# Mutating an antibody Fv against acyl carrier protein

The target was acyl carrier protein from Enterobacterales.

Target sequence: MDKLKELLTEVFGVPENNIQDNKSLELIGLDSISIVEFQIEIERAFKIDEGKLALVNQDTLNTIKERVKVLQNV

Starting Fv, with heavy (HC) and light (LC) chains each numbered sequentially: VH: EVQLVQSGAEVKKPGSSVKVSCKASGGTSIYYLLSWVRQAPGQGLEWMGAIFPPDGKTNYAQKFQGRVTITADESTSTAYMELSSLRSEDTAVYYCARYDIGRKALDYWGQGTLVTVSS VL: NFMLTQPHSVSESPGKTVTISCTRSSGSIRYYPIQWYQQRPGSAPTTVIYEGDKRPSGVPDRFSGSIDSSSNSASLTISGLKTEDEADYYCQSSDFRTNSLIFGGGTKLTVL

In silico complex, binder last:
Amino acid sequence: MDKLKELLTEVFGVPENNIQDNKSLELIGLDSISIVEFQIEIERAFKIDEGKLALVNQDTLNTIKERVKVLQNV
Amino acid sequence: EVQLVQSGAEVKKPGSSVKVSCKASGGTSIYYLLSWVRQAPGQGLEWMGAIFPPDGKTNYAQKFQGRVTITADESTSTAYMELSSLRSEDTAVYYCARYDIGRKALDYWGQGTLVTVSS
Amino acid sequence: NFMLTQPHSVSESPGKTVTISCTRSSGSIRYYPIQWYQQRPGSAPTTVIYEGDKRPSGVPDRFSGSIDSSSNSASLTISGLKTEDEADYYCQSSDFRTNSLIFGGGTKLTVL
């Protein structure tokens, strides 16, 4: 299971059928506070320095996965 | 060092409102909420709600929805909690506390404000 | 909605070790880590454990936290008990969907 989708379903309670890889975090149903929480959980899960992921409400699972790959290769 | 300083004790009549202030000194951050927690005499801690100062988004415990309003004034680093339609069971010490989103914890607490509701 | 259940009271002698439990009724504790707060009489609470097992700066290392996923519970352990540790202890967890907090009912620690 994709780690990002696991966080969305298990931690944030997002219905699995509302999760699509090109759907924005806002449309997935995260508010401003939840986006900060999601960012922090991703940074910890992928061992990225705090604050580096810099999520915004227009991000999608696809943009996030690509940014994680870039940040992990440092 | 972060300090949270609250307004003084209040005595109120049933049916009235109270507004408690909480002034933060020291650093600020976009990763903090300001929460309000109350404690009735001899009782445990009860979370009331929180505000995210950067955009003013609030979340309230369902028990207090409709009676509590939390606001913040970033220019003075002060948050406010207003509780309306007061009842005797609202007699409590009211704390403000800073929630660190990353630590998932209330890391700094105000000194508390006693609100007494009596006829 | 979920509940956090703590024992009402615990006691132990100075120099000994005590453990306070906190059980979450629903939702895995692995995803919703437990925080612990100490409240001495007449004072505001202070954080002693966050994220299940981490200590804030200034908290002695004789305070430790742990979780047991099989029982969906957390524990606060205090070794080398001192009379100053006599206080009420609260566990707390979050519901990230609603950004809300819930406290346990509190545990009174008596150091005899």

All structures and changes in binding described here were predicted, not measured.

## 1. HC Tyr31Phe + HC Asp55Glu + LC Phe96Tyr

The first design, HC Tyr31Phe + HC Asp55Glu + LC Phe96Tyr, came out far behind the starting baseline in the prediction. Originally, HC Tyr31 lay against target Val36, HC Asp55 hydrogen-bonded to target Ser32, and LC Phe96 rested on target Val11, Phe12 and Glu37. Although each mutation was conservative, the mutant could not be placed reliably on the target, so its contacts offered no explanation.

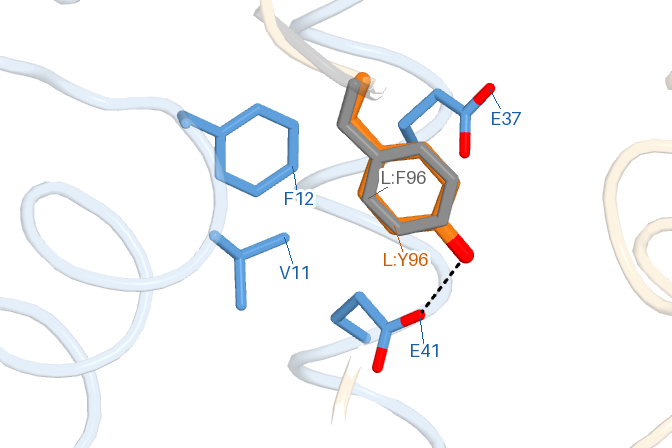
LC Phe96Tyr near target Val11, Phe12, Glu37 and Glu41, with the old side chain gray, the new one orange and target residues blue. In every panel, a dashed line is a polar contact in that particular model; the text follows the consensus of the predictions, so the two can differ.

## 2. HC Ile101Met + LC Phe96Arg + LC Asn99Lys

HC Ile101Met + LC Phe96Arg + LC Asn99Lys came out ahead in the prediction and became the baseline. In CDR-L3, LC Arg96 kept the phenylalanine's contacts and added salt bridges to target Glu37 and Glu41. LC Lys99 traded the asparagine's contact with target Ile33 for a salt bridge to Asp31. HC Met101 stayed on target Val36 and Glu37, exchanging Ile40 for Ile33. Positive charge plausibly suited this acidic surface, though no mutation was tested alone.

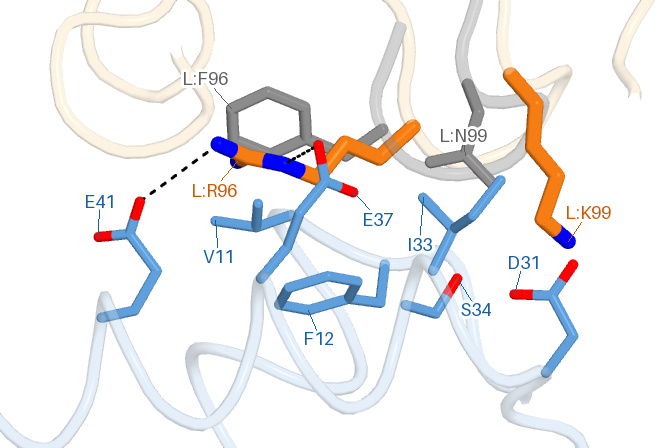
LC Phe96Arg and LC Asn99Lys with target Val11, Phe12, Asp31, Ile33, Glu37 and Glu41.

## 3. HC Asn59Tyr

With HC Asn59Tyr, the design fell far behind in the prediction. This CDR-H2 asparagine had only grazed target Ile33, whereas the tyrosine settled against it. However, HC Lys57 lost its salt bridge to target Asp31 and its contact with Ile33, and LC Lys99 no longer lay against target Asp31. The bulky ring probably crowded its neighbours.

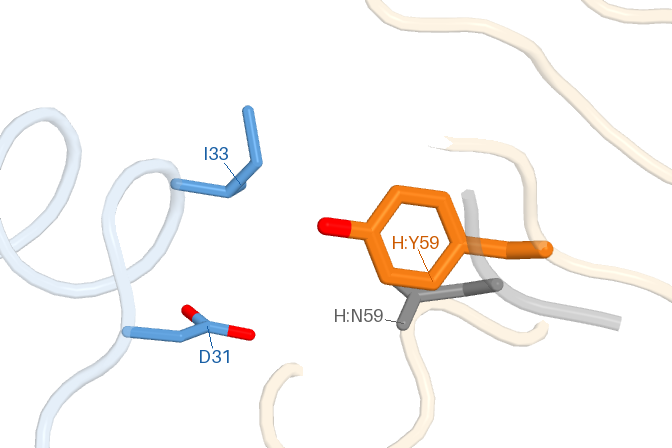
HC Asn59Tyr beside target Asp31 and Ile33.

## 4. HC Phe52Gly + HC Lys57Val + LC Arg97Leu

The prediction put HC Phe52Gly + HC Lys57Val + LC Arg97Leu far behind the baseline. HC Gly52 gave up the ring's contacts with target Ile33 and Val36, and HC Val57 still reached target Ile33 but could not pair with Asp31. LC Leu97 met target Gly13 as the arginine had. Nearby, HC Leu33 lost target Ile33 and HC Asp55 lost its hydrogen bond to target Ser32. New hydrogen bonds from HC Tyr31 apparently could not offset this loosening.

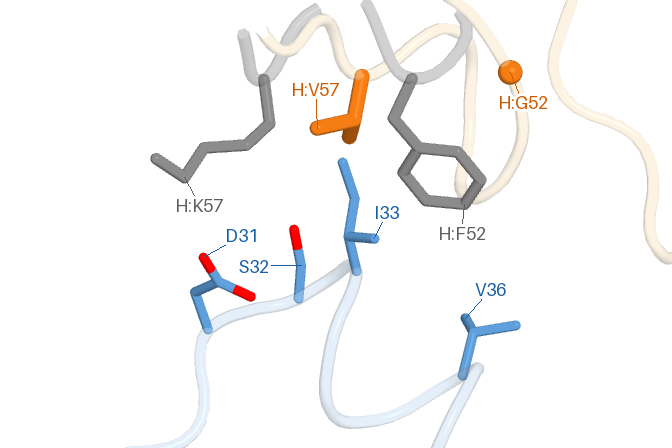
HC Lys57Val and HC Phe52Gly with target Asp31, Ser32, Ile33 and Val36.

## 5. HC Gly102Tyr

HC Gly102Tyr came out ahead in the prediction and was carried forward. The CDR-H3 glycine had offered only a backbone hydrogen bond to target Arg44. Tyrosine preserved it, laid its ring against target Ile40 and Glu50, and hydrogen-bonded to Glu43 and the Gly51 backbone. HC Tyr31 relinquished target Ile40 and Glu50, but a ring that both covered this patch and bonded to its polar groups seemed to repay the loss.

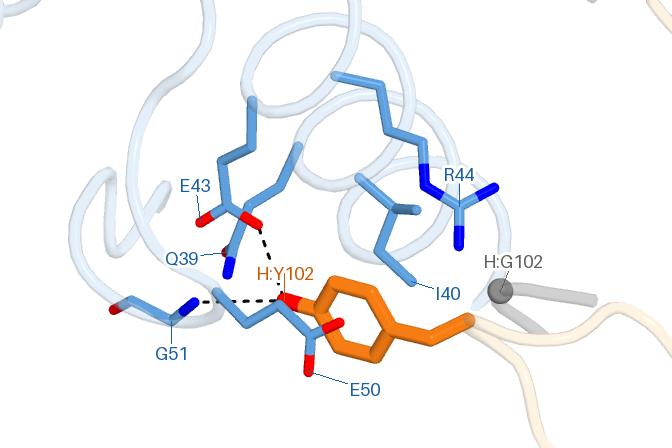
HC Gly102Tyr among target Ile40, Glu43, Arg44, Glu50 and Gly51.

## 6. LC Pro56Ala

LC Pro56Ala finished about level with the baseline in the prediction and was not kept. Neither residue made a lasting contact with the target from this CDR-L2 position, which probably explained the indifference.

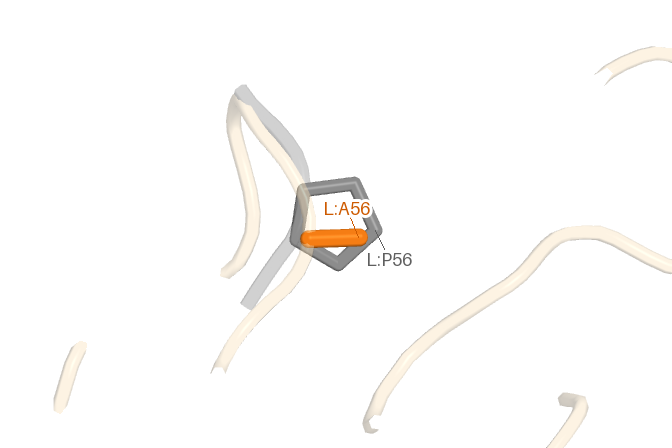
LC Pro56Ala, with no target residue near enough to draw.

## 7. HC Phe52Arg + HC Met101Leu + HC Tyr102Gly

Combining HC Phe52Arg + HC Met101Leu + HC Tyr102Gly left the design far behind in the prediction. HC Arg52 retained target Ile33 but lost Ser32 and Val36, while HC Leu101 matched the methionine's contacts with target Val36 and Glu37. HC Gly102 kept only its backbone bond to target Arg44. Given design 5, removing the tyrosine likely contributed, though the other mutations may have added to the cost.

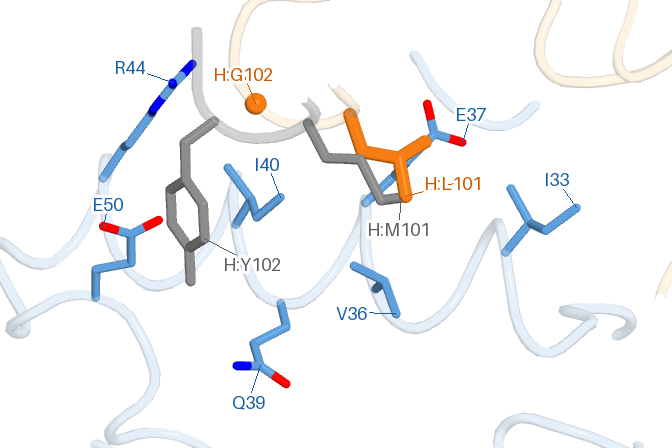
HC Tyr102Gly and HC Met101Leu with target Val36, Glu37, Ile40, Arg44 and Glu50.

## 8. LC Glu51Asp

The prediction for LC Glu51Asp was essentially unchanged, and the glutamate stayed. Both acids formed a salt bridge from CDR-L2 to target Arg44, whose long, flexible side chain could presumably accommodate the shorter partner.

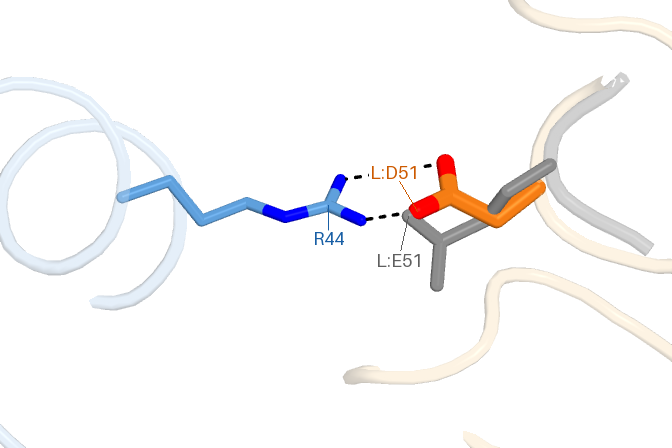
LC Glu51Asp beside target Arg44.

## 9. HC Phe52Ile + LC Tyr31Leu + LC Arg96Gly

HC Phe52Ile + LC Tyr31Leu + LC Arg96Gly came out far behind in the prediction. HC Ile52 kept target Ile33 without Ser32 or Val36. In CDR-L1, LC Tyr31 had hydrogen-bonded to target Glu6 and leaned on Leu7 and Val11, whereas leucine merely brushed Glu10. LC Gly96 lost the salt bridge to target Glu37 and hardly reached Val11. LC Lys99 switched to target Glu37, and neither it nor HC Lys57 still paired with target Asp31. The losses were too widespread to assign to one mutation.

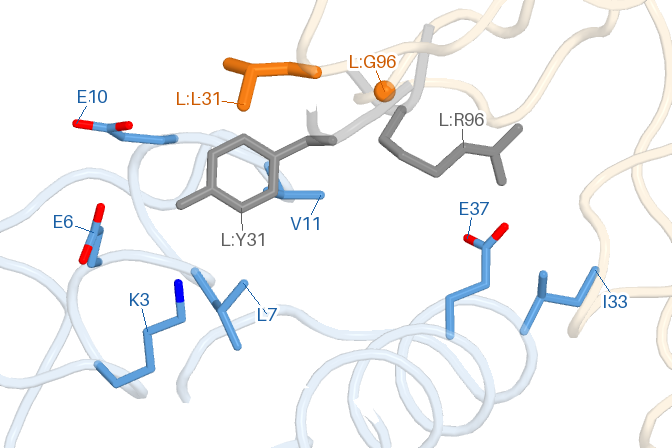
LC Arg96Gly and LC Tyr31Leu with target Glu6, Leu7, Glu10, Val11 and Glu37.

## 10. HC Phe52Tyr + LC Tyr31Ile + LC Arg96Leu

In the prediction, HC Phe52Tyr + LC Tyr31Ile + LC Arg96Leu roughly tied with the baseline, which was retained. HC Tyr52 held target Ile33 and Val36, and LC Ile31 kept target Val11 without the hydrogen bond to Glu6. LC Leu96 lost the salt bridge but nestled against target Val11, Phe12 and Glu37, while LC Arg97 also reached target Phe12. Nonpolar contact may have compensated for the missing polar bonds.

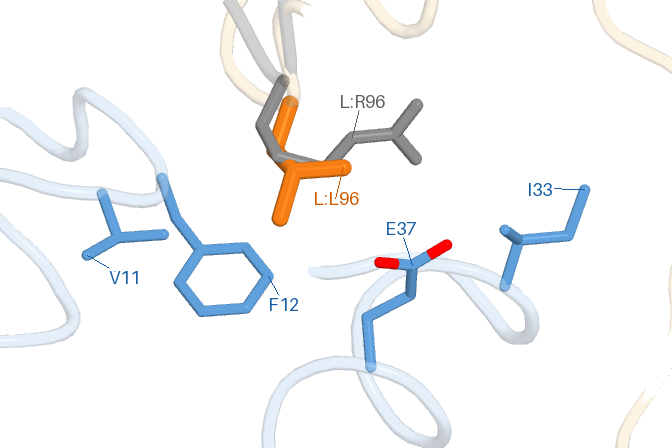
LC Arg96Leu with target Val11, Phe12, Ile33 and Glu37.

## 11. HC Phe52Leu + HC Lys57Gly + LC Tyr32Phe

HC Phe52Leu + HC Lys57Gly + LC Tyr32Phe moved ahead in the prediction and became the baseline. Each mutated residue actually shed contacts. HC Leu52 kept only target Ile33, HC Gly57 lost the salt bridge to target Asp31, and LC Phe32 stayed against target Val11 without hydrogen-bonding to its backbone. The gain was a hydrogen bond from HC Asn59 to target Asp31, perhaps allowed by removing the lysine. The contacts explained this result only partly.

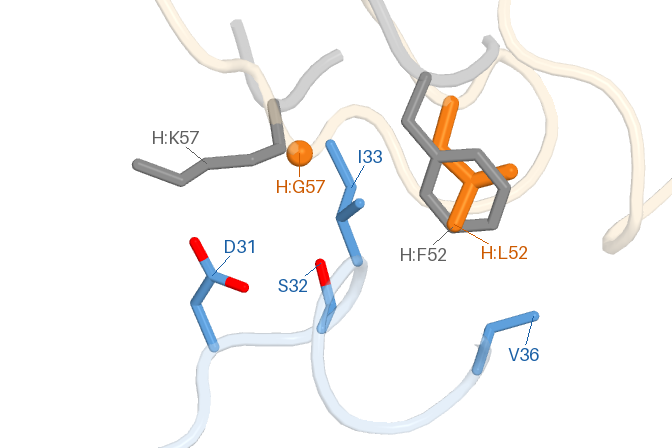
HC Phe52Leu and HC Lys57Gly with target Asp31, Ser32, Ile33 and Val36.

## 12. HC Leu52Ile + HC Thr58Glu + HC Lys104Asn

The design carrying HC Leu52Ile + HC Thr58Glu + HC Lys104Asn came out behind in the prediction. HC Ile52 still met target Ile33, which HC Glu58, like the threonine, only skimmed. HC Asn104 removed a positive charge near target Arg44 but sacrificed the salt bridge to Glu41, and HC Asn59 lost its bond to target Asp31. Those losses, or a more negative binder facing an acidic surface, could have been responsible.

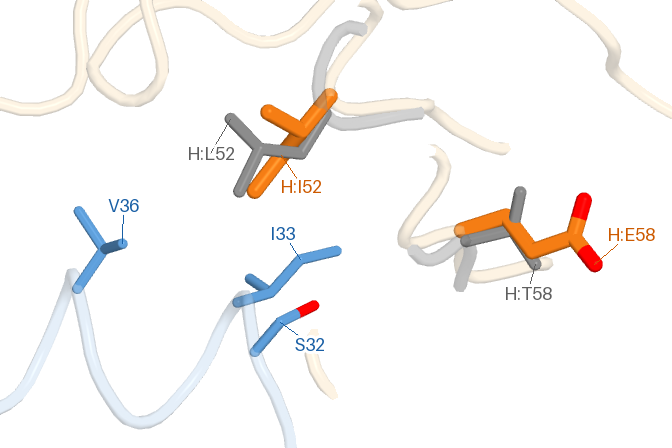
HC Leu52Ile and HC Thr58Glu near target Ser32, Ile33 and Val36.

## 13. HC Tyr31Gln + HC Leu52Trp + LC Tyr31Arg

HC Tyr31Gln + HC Leu52Trp + LC Tyr31Arg landed far behind in the prediction. In CDR-H1, HC Gln31 lost the tyrosine's contact with target Val36 and hydrogen bond to Gln39. HC Trp52 added target Val36, but HC Asn59 again released target Asp31. LC Arg31 replaced the hydrogen bond to target Glu6 with a salt bridge and lost Val11. A new charge pair was evidently not enough to rescue this combination.

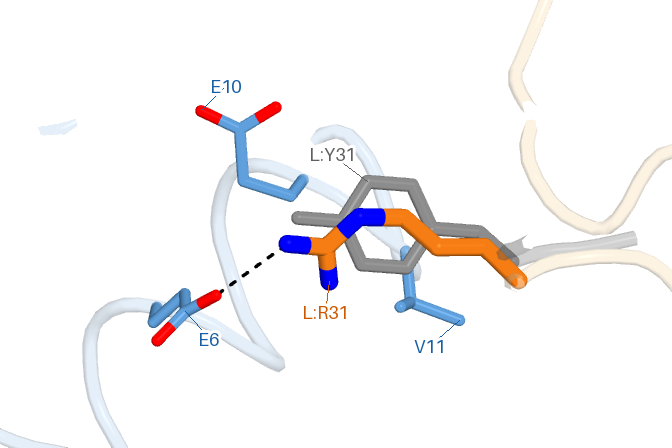
LC Tyr31Arg with target Glu6, Glu10 and Val11.

## 14. HC Gly57His

HC Gly57His came out about even in the prediction and was not adopted. Where glycine had scarcely reached the target, histidine contacted target Asp31 and Ile33 and hydrogen-bonded to Asp31. HC Asn59 lost its own bond to that aspartate, so one donor appeared simply to replace another.

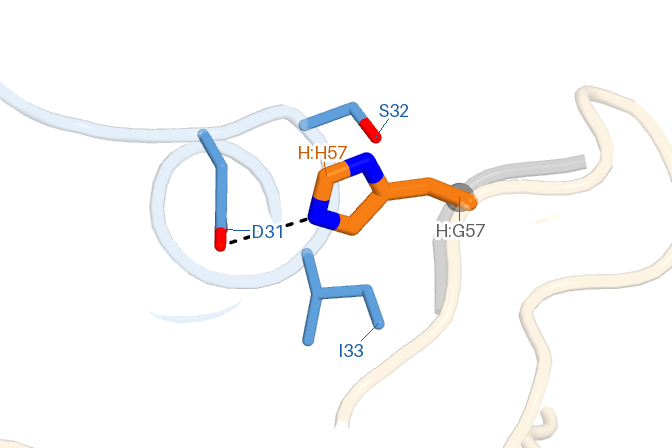
HC Gly57His beside target Asp31, Ser32 and Ile33.

## 15. HC Leu52Pro + LC Tyr31Met + LC Arg96Leu

The prediction placed HC Leu52Pro + LC Tyr31Met + LC Arg96Leu far behind. HC Pro52 kept target Ile33, and LC Leu96 kept target Val11, Phe12 and Glu37. LC Met31 retained target Glu10 but lost Glu6 and Val11, and the bond from HC Asn59 to target Asp31 disappeared. Since design 10 had tolerated LC Leu96, the methionine or a proline-distorted CDR-H2 seemed likelier causes, though the backgrounds differed.

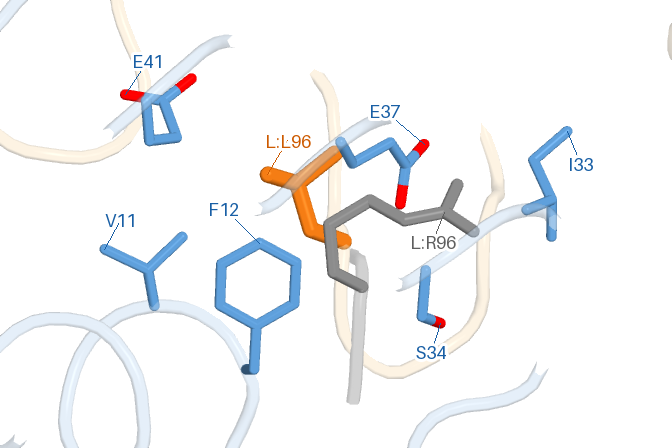
LC Arg96Leu among target Val11, Phe12, Glu37 and Glu41.

## The final design and what the target wants

Design 11 was the best overall, far ahead of the start in the prediction and with a confidently modelled interface. It carried HC Phe52Leu + HC Lys57Gly + HC Ile101Met + HC Gly102Tyr + LC Tyr32Phe + LC Phe96Arg + LC Asn99Lys.

Final sequence: VH: EVQLVQSGAEVKKPGSSVKVSCKASGGTSIYYLLSWVRQAPGQGLEWMGAILPPDGGTNYAQKFQGRVTITADESTSTAYMELSSLRSEDTAVYYCARYDMYRKALDYWGQGTLVTVSS VL: NFMLTQPHSVSESPGKTVTISCTRSSGSIRYFPIQWYQQRPGSAPTTVIYEGDKRPSGVPDRFSGSIDSSSNSASLTISGLKTEDEADYYCQSSDRRTKSLIFGGGTKLTVL

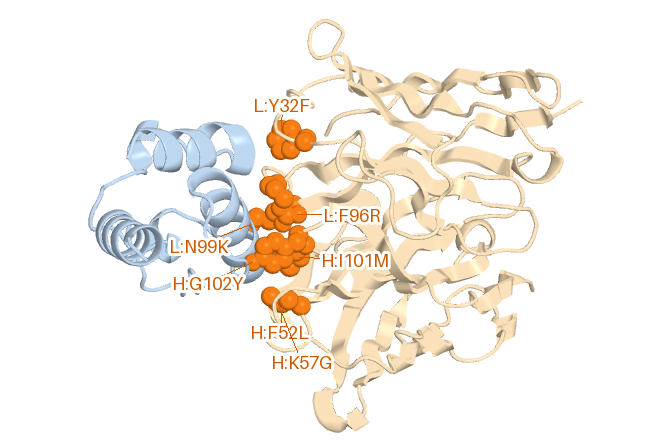
The final complex, with the target pale blue, the binder pale orange and side chains that differ from the start as orange spheres.

The predictions most clearly favored tyrosine at HC 102, covering target Ile40 and Glu50 and bonding to Glu43 and Gly51; this was the only gain traced to a single mutation. They also favored designs that covered the target's nonpolar residues: Ile33 with HC Leu33 and Leu52, Val36 with HC Tyr31 and Met101, and Val11 with LC Tyr31, Phe32 and Arg96. That arginine had no salt bridge in the final model, so its reach may have mattered as much as its charge.

Around these patches, the favored design supplied complementary polar partners: LC Lys99 and HC Asn59 for target Asp31, HC Asp55 for target Ser32, HC Lys104 for target Glu41, and an acid at LC 51 for target Arg44.

The clearest thing to avoid was tyrosine at HC 59, at least beside HC Lys57. With less certainty, because the mutations came in groups, the predictions disfavored replacing HC Tyr31 or Lys104, withdrawing LC 31 or 96 from target Val11, and straying from leucine, phenylalanine or tyrosine at HC 52.